# Fitting a nanobody to the helix and strand of an AsnC family regulator

A lysine stands beside a patch of leucines and an alanine on one helix of the target, an AsnC family transcriptional regulator from an unclassified Thermoproteus. Together with a nearby strand, this helix forms the site for a nanobody. All structures and binding effects here come from computation, with no measurement behind them.

Target sequence: MELLILASHVGRDDRPLLSLAKMPQIKEVHECGGYIVAKARVESLADIRRVADVVRRCPGVLRVEILVRR

Starting nanobody: QVQLVESGGGSVQAGGSLRLSCAASGSISNVRELGWFRQAPGKEREGVAALSLSSGSTYYANSVKGRFTVSLDNAKNTVYLQMNSLKPEDTALYYCAAFAIDRGSEHHKAVTVYWGQGTQVTVSA

Structure prediction before any mutation:
Amino acid sequence: MELLILASHVGRDDRPLLSLAKMPQIKEVHECGGYIVAKARVESLADIRRVADVVRRCPGVLRVEILVRR
Amino acid sequence: QVQLVESGGGSVQAGGSLRLSCAASGSISNVRELGWFRQAPGKEREGVAALSLSSGSTYYANSVKGRFTVSLDNAKNTVYLQMNSLKPEDTALYYCAAFAIDRGSEHHKAVTVYWGQGTQVTVSA
């Protein structure tokens, strides 16, 4: 399964981007216009929750939306 | 472009020590973190240790805290992983990684991850 992760981000440091990039499920990490945009490949619904939890815990992240592409 | 060259892997008995080296070269001004990852057969790649180039802070996986130390030689652009009190569970292919922040435009940043080829560490009981 491929995921597109959209997170609104108000922080000014790169730590959330670097934290996401370390995850083996994450394939690309970008920041555009105050949003983090990440692409992930996961094997299960449990992995989706794990990825979402990591994103939500990043400093400065306010909202997280996850789009699943089969 | 960042090139990473690892060395120092090998075989050792449990309780032994190894020191891994990773020499970074190329366009390294955008690199924000250097780190060590490992992957054992049939397992996901996991982070072992990392060093922030902006703060100097170090980070360790719980399984290696107190046994492994990451350090940097700025003059040689080389990051080290000192591995002490090695256990059979530490057997893995160890990778060096460099995490760079690249700006594609005024309003776009991306993370580029550069990987070394990996160096094998084998710890026998």
């Amino acid at each position: 399964m491929e995921l597109l992760i959209l997170a609104s981000h108000v922080g000014r440091d790169d730590r959330p981007l670097l934290s996401l990039a370390k995850m083996p499920q994450i394939k690309e990490v970008h920041e555009c216009g105050g949003y983090i945009v990440a692409k992930a490949r996961v094997e299960s619904l449990a992995d989706i929750r794990r990825v979402a939890d990591v994103v939500r815990r990043c400093p400065g992240v306010l909202r997280v939306e996850i789009l699943v592409r089969r | 472009q960042v090139q990473l060259v690892e060395s120092g892997g090998g075989s050792v008995q449990a309780g032994g020590s190894l020191r891994l080296s990773c020499a970074a070269s190329g366009s390294i001004s955008n690199v924000r973190e250097l780190g060590w990852f490992r992957q054992a057969p049939g397992k996901e790649r996991e982070g072992v240790a990392a060093l922030s180039l902006s703060s100097g802070s170090t980070y360790y996986a719980n399984s290696v805290k107190g046994r492994f130390t990451v350090s940097l030689d700025n003059a040689k652009n080389t990051v080290y992983l000192q591995m002490n009190s090695l256990k059979p569970e530490d057997t893995a292919l160890y990778y060096c990684a460099a995490f760079a922040i690249d700006r594609g435009s005024e309003h776009h940043k991306a993370v580029t991850v550069y990987w070394g080829q990996g160096t094998q560490v084998t710890v026998s009981a």

Numbering runs sequentially along each chain, without an antibody scheme. Mutations are always in the nanobody. Each design is built on and compared with the reference, the best design so far.

## The charged contacts

Suppose someone swapped in I28L and K109R. Would that be an upgrade for predicted binding? Yes, and this design becomes the reference. Position 28 in CDR1 makes no lasting contact. In CDR3, Arg109 keeps the lysine's salt bridges to target Asp14 and Glu31 and its backbone hydrogen bond to Glu31. Arginine suits such an acidic pair, but the unchanged contacts leave the gain unexplained.

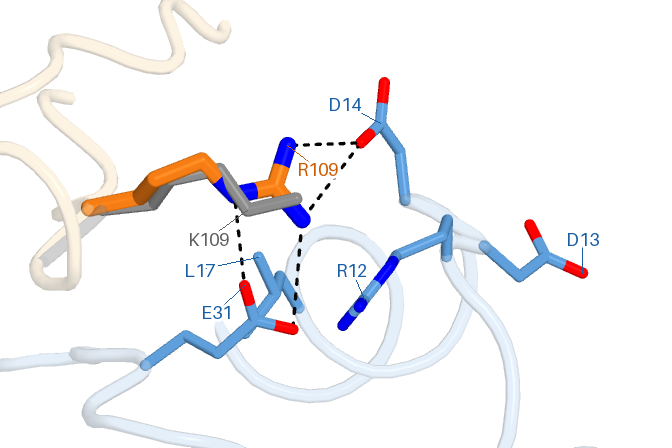
K109R near target Asp14 and Glu31, with the old side chain gray, the new one orange and target residues blue. Each close-up shows one of several predicted models, with close polar atoms joined by dashes; a bond that most other predictions lack is treated as absent in the text.

Does modelled binding survive E33K and A50I intact? No, it weakens sharply, and no reliable pose emerges. Glu33 in CDR1 forms a salt bridge with target Lys22, which Ala50 in CDR2 grazes. A lysine at 33 probably repels Lys22, and isoleucine may crowd it.

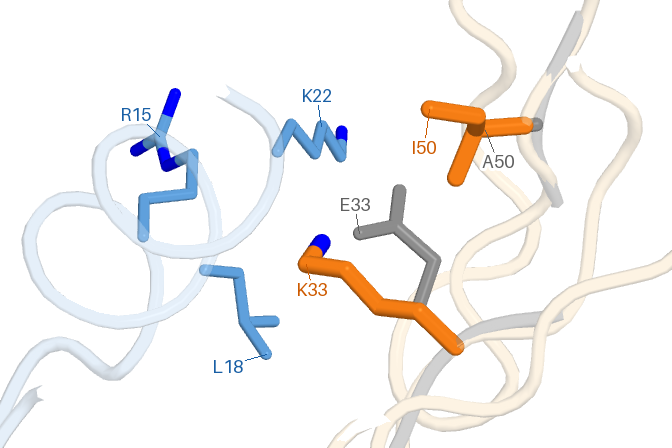
E33K and A50I overlaid on the reference pose, near target Leu18 and Lys22.

## CDR3 and its neighbors

Is it correct to say that the Y59E, I101F, H108M design outperforms the reference in predicted binding? Incorrect; it underperforms. Position 59 in CDR2 stays peripheral, and Phe101 meets target Asp14, Leu17 and Leu18 as isoleucine does. Met108 still touches target Cys32 but gives up histidine's hydrogen bond and packing with target His30, a plausible cost. The nanobody's Arg32 also leaves Leu18.

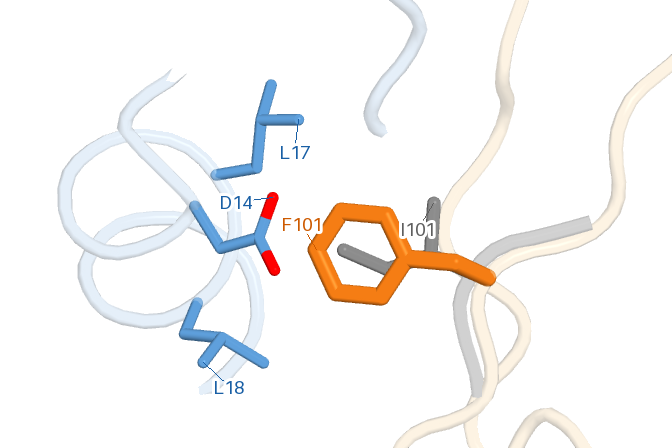
I101F beside target Asp14, Leu17 and Leu18.

What do H107G and A110P do to computed binding? They weaken it greatly, leaving the placement uncertain. In the reference, the His107 backbone hydrogen-bonds to target Gly33, and Ala110 rests against target His30. Glycine adds flexibility and proline restricts the backbone, so either could upset CDR3's pairing with the strand.

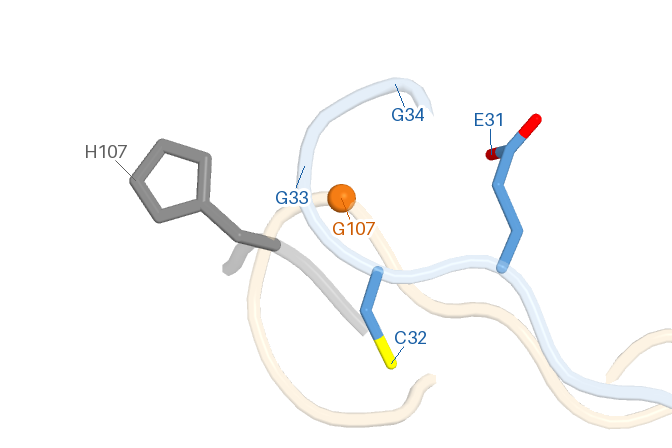
H107G overlaid on the reference pose, near target Cys32 and Gly33.

Would swapping in Y59I, I101V and V111T be an upgrade for predicted binding? No, a large downgrade. Ile59 only brushes the target, while the shorter Val101 no longer reaches target Leu17. Thr111 keeps valine's contacts with target Leu17, Ala21 and Val29, but brings a hydroxyl into nonpolar surroundings, which is probably costly. Arg109 gains contacts, yet His107 loses its backbone bond.

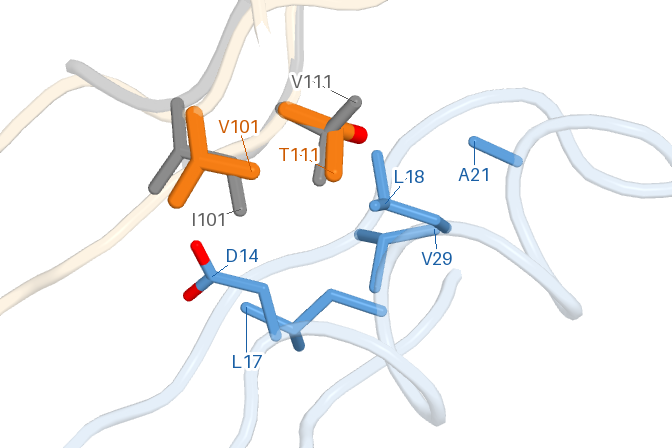
V111T and I101V among target Leu17, Leu18, Ala21 and Val29.

## The helix face

Does modelled binding come through R32M and F99Y intact? No, it falls steeply. Neutral Met32 in CDR1 loses arginine's salt bridge to target Asp14 and its contact with Leu18. Tyr99 in CDR3 still covers target Leu18, Ala21 and Lys22, though its hydroxyl may fit poorly. Ile101 also leaves Leu17, and His107 loses its backbone bond.

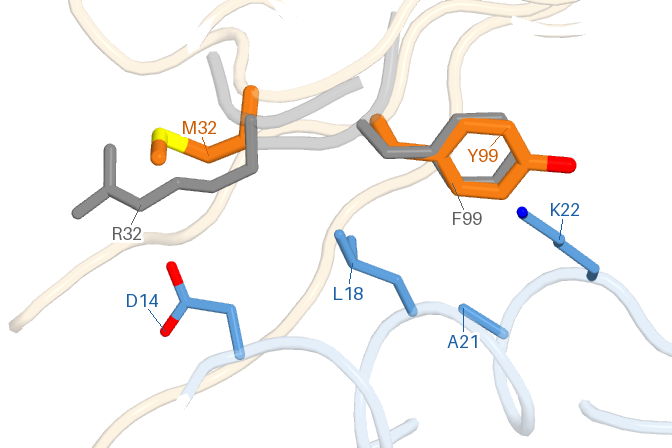
F99Y and R32M with target Asp14, Leu18, Ala21 and Lys22.

Is it correct that the I101K, R109K design is predicted to outperform the reference? Incorrect; it does far worse and has no dependable pose. Lysine at 109 already makes the salt bridges in the starting nanobody, so suspicion falls on Lys101, which would push a charge against target Leu17 and Leu18.

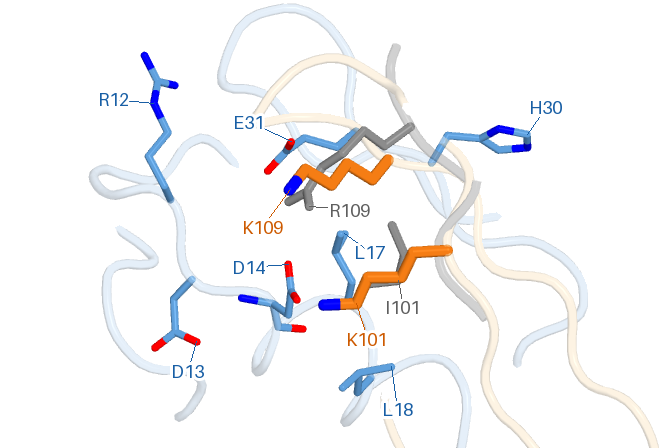
R109K and I101K overlaid on the reference pose, near target Asp14, Leu17, Leu18 and Glu31.

What do E33D, G104Y and V113T do to predicted binding? They strengthen it, and all three pass into the new reference. Asp33 keeps the salt bridge to target Lys22, nestles against that residue and adds a bridge to target Arg15. In CDR3, position 104 has no lasting contact and 113 only skims target Ala21. The shorter acid is the likeliest contributor, though it is not tested alone.

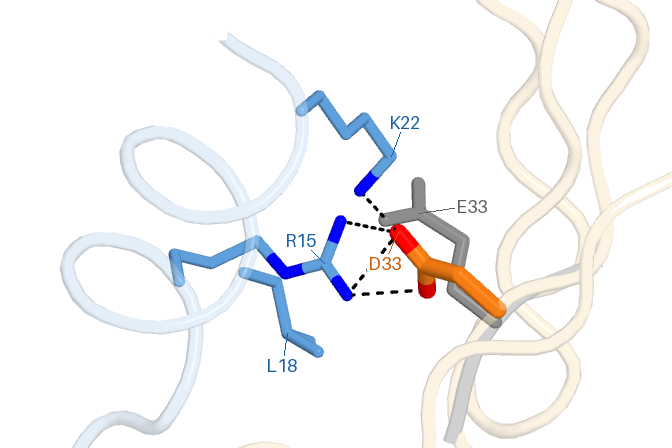
E33D with target Arg15, Leu18 and Lys22.

Suppose Y59D and I101A go in. Would expected binding be upgraded? No, downgraded. Tyr59 hydrogen-bonds to target Arg15 in this reference, whereas Asp59 makes no stable contact. Ala101 touches target Asp14 but is too short for Leu17 and Leu18, probably leaving that greasy surface poorly covered. Packing by His108 and Val111 against the strand also thins.

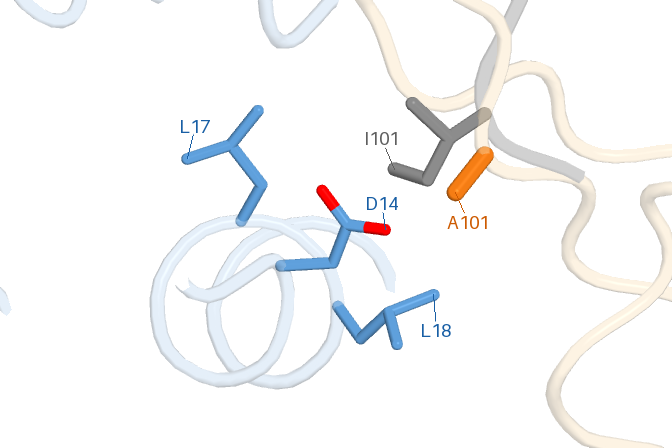
I101A beside target Asp14, Leu17 and Leu18.

Does computed binding survive R32V and V111I intact? No, it weakens. Val32 retains contact with target Leu18 but cannot form a salt bridge to Asp14, which the nanobody's Arg103 picks up. The larger Ile111 additionally reaches Leu18, while Ile101 loses both leucines. Either the lost charge or crowding could account for the decline.

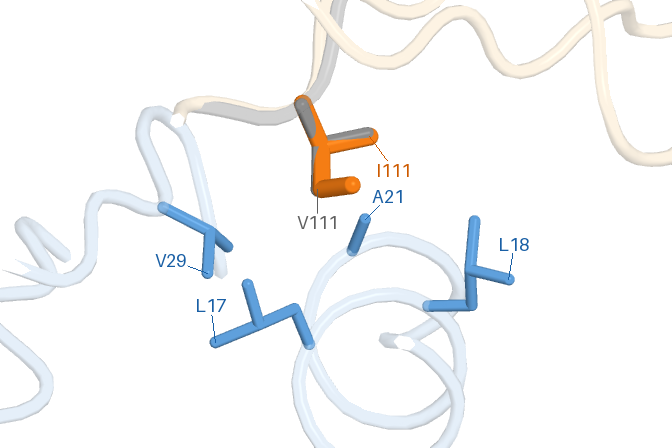
V111I among target Leu17, Leu18, Ala21 and Val29.

## The rim and the core

Is it correct to say that the Y59I, T112Q design beats the reference in predicted binding? Correct; it does better and takes over as the reference. Ile59 gives up tyrosine's hydrogen bond to target Arg15, and position 112 in CDR3 has no persistent contact before or after, so the contacts do not explain the gain. Since Ile59 is tolerated here, the earlier Y59I, I101V, V111T loss probably arises at 101 or 111.

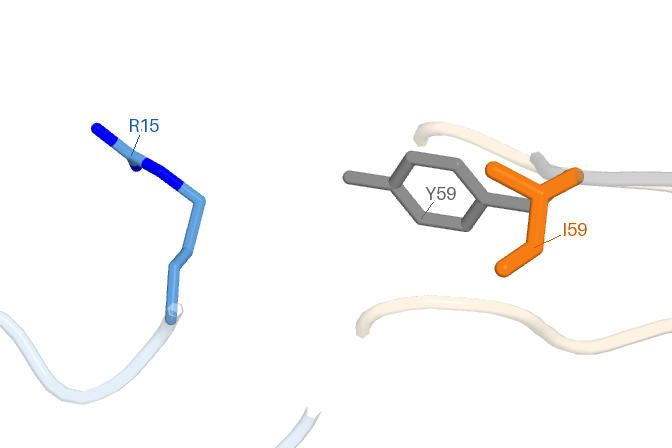
Y59I near target Arg15.

What do D33T and F99T do to modelled binding? They weaken it severely. Thr33 loses the salt bridge to target Lys22. Thr99 merely grazes Leu18, where the phenylalanine ring lies across Ala21 and Lys22. Framework Phe37 also parts from Lys22, so the lysine loses both its countercharge and its aromatic cover.

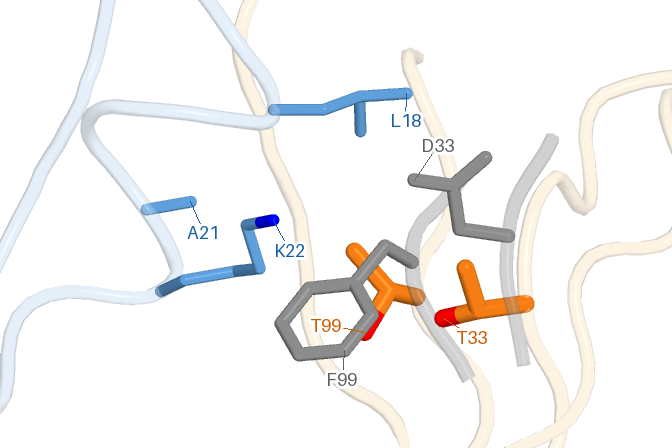
F99T and D33T with target Leu18, Ala21 and Lys22.

Would H108N and V111D be an upgrade for predicted binding? No, a major downgrade, with no trustworthy pose. Asp111 would bury a charge where valine meets target Leu17, Ala21 and Val29, the likelier problem. Asn108 may also fail to reproduce histidine's contacts with target His30 and Cys32.

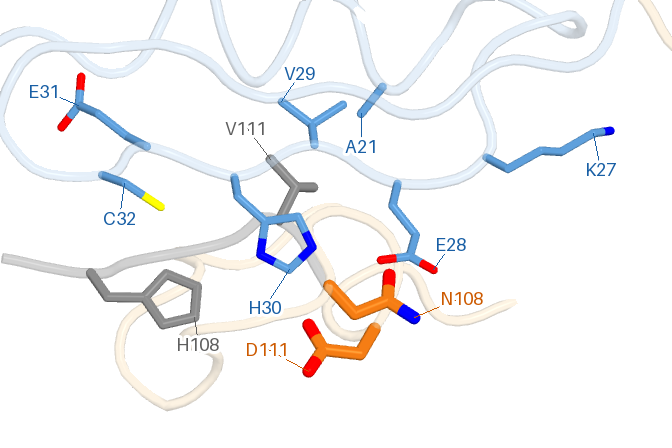
V111D and H108N overlaid on the reference pose, near target Ala21, Val29, His30 and Cys32.

## Between helix and strand

Does expected binding survive D33S and R109F intact? No, it drops heavily and the pose is unresolved. Serine cannot supply the charge facing target Lys22, nor phenylalanine the charge between target Asp14 and Glu31. Their separate costs are unknown.

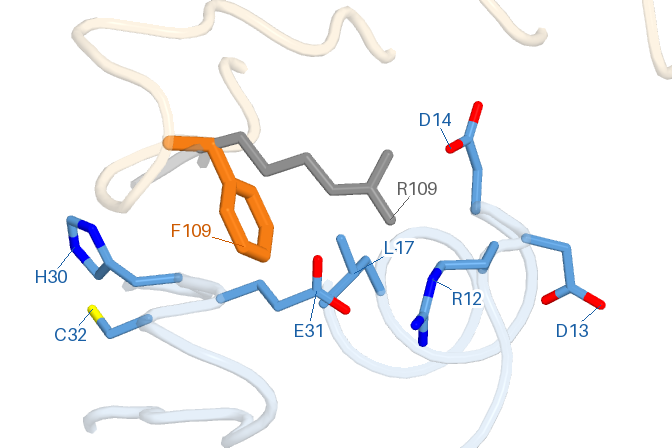
R109F overlaid on the reference pose, near target Asp14, Leu17 and Glu31.

Is it correct that the L28I, R109K design is predicted to outperform the reference? Incorrect; performance is on par, and the reference stays. Position 28 remains out of contact, and Lys109 matches arginine's contacts with target Asp14, Leu17 and Glu31. Undoing the first design's mutations makes little difference in this background, suggesting that positive charge matters more than which residue carries it.

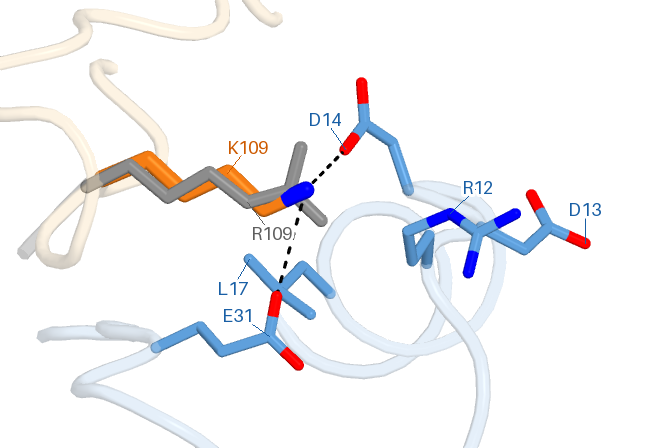
R109K with target Asp14, Leu17 and Glu31.

What do R32I and R109Y do to computed binding? They weaken it greatly. Ile32 still touches target Asp14 and Leu18, and Tyr109 keeps the packing with Leu17 and Glu31 and the backbone bond. The salt bridges from both positions vanish, however, and nonpolar contact appears a poor substitute beside these acids.

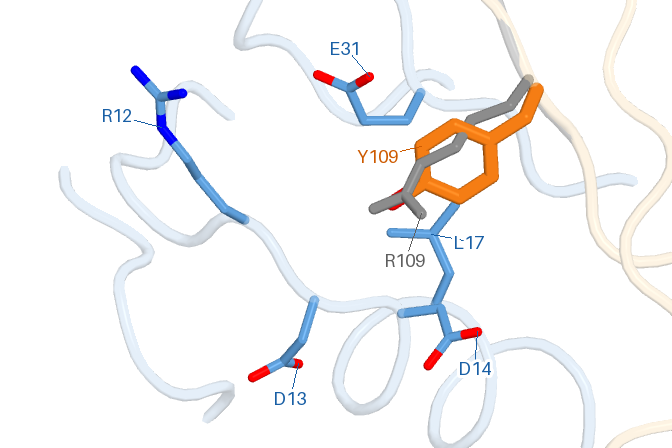
R109Y with target Asp14, Leu17 and Glu31.

Suppose someone swapped in D33V and H107N. Would predicted binding be upgraded? No, it is much weaker, and the nanobody shifts on the target. Asn107 preserves the backbone bond to target Gly33. Val33 abandons Lys22 and only brushes Leu18, making the missing acid the more probable cause.

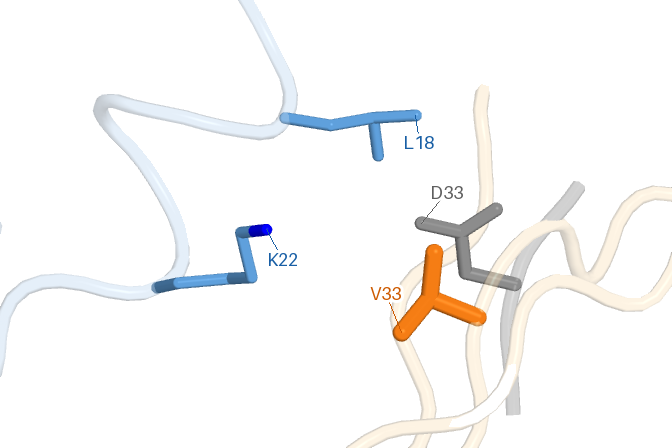
D33V near target Leu18 and Lys22.

Does modelled binding survive H108D and R109Y intact? No, it weakens drastically, with no credible placement. Asp108 replaces the ring that meets target His30 and Cys32, and Tyr109 removes the charge facing Asp14 and Glu31. A more negative loop is probably unwelcome beside those acids.

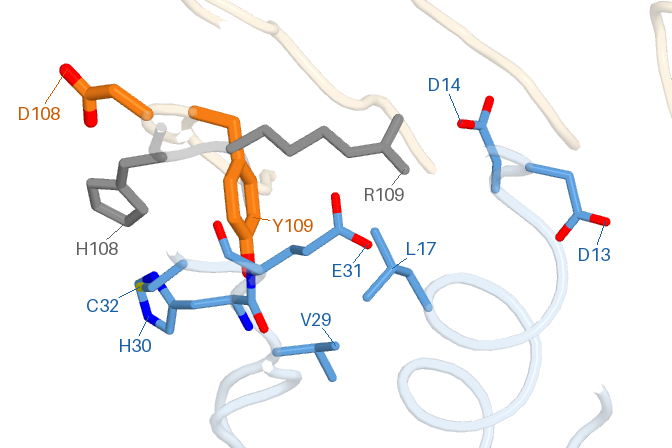
R109Y and H108D overlaid on the reference pose, near target Asp14, His30, Glu31 and Cys32.

Is it correct to say that the F99L, R109G design is predicted to outperform the reference? Incorrect; it falls far behind, and its pose is undetermined. Gly109 has no side chain to bridge target Asp14 and Glu31, and it may loosen CDR3. Leu99 stays nonpolar but could cover Ala21 and Lys22 less fully than the ring.

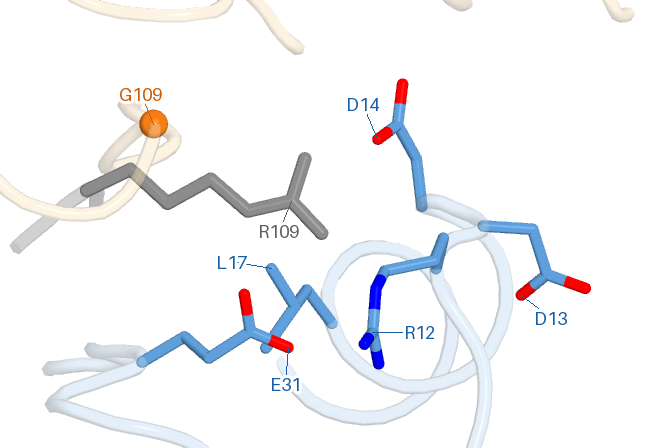
R109G overlaid on the reference pose, near target Asp14, Leu17 and Glu31.

## What the target wants

The best design carries I28L, E33D, Y59I, G104Y, K109R, T112Q and V113T. It is predicted to bind far better than the start, with a confidently modelled interface.

Final nanobody: QVQLVESGGGSVQAGGSLRLSCAASGSLSNVRDLGWFRQAPGKEREGVAALSLSSGSTIYANSVKGRFTVSLDNAKNTVYLQMNSLKPEDTALYYCAAFAIDRYSEHHRAVQTYWGQGTQVTVSA

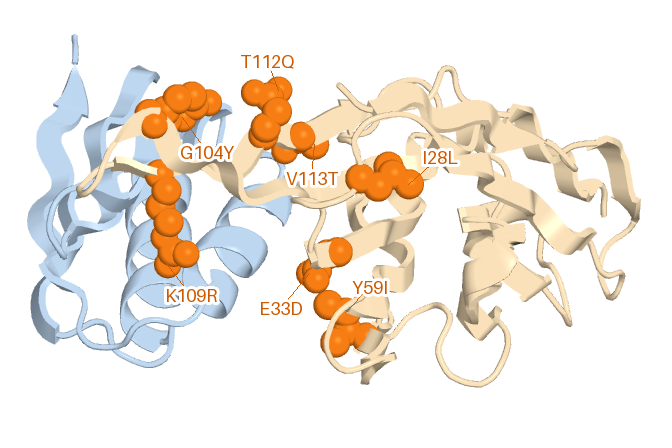
The final complex, with the target pale blue, the nanobody pale orange and side chains that differ from the start as orange spheres.

Because mutations come in groups, preferences at single positions are inferences. The predictions favor matched charges: arginine or lysine at 109 between target Asp14 and Glu31, Arg32 facing Asp14, and an acid at 33, aspartate in the best design, facing target Lys22.

They also favor a closely fitted nonpolar core, with Phe99 over target Ala21 and Lys22, Ile101 against Leu17 and Leu18, and Val111 against Leu17, Ala21 and Val29. Along the strand, they favor His108 beside target His30, Ala110, and the backbone bonds from 107, 109 and 111.

Peripheral positions 28, 59, 104, 112 and 113 accept change. The predictions argue against neutralizing or reversing the paired charges, putting polar or smaller side chains in the core, and placing glycine or proline where CDR3 follows the strand.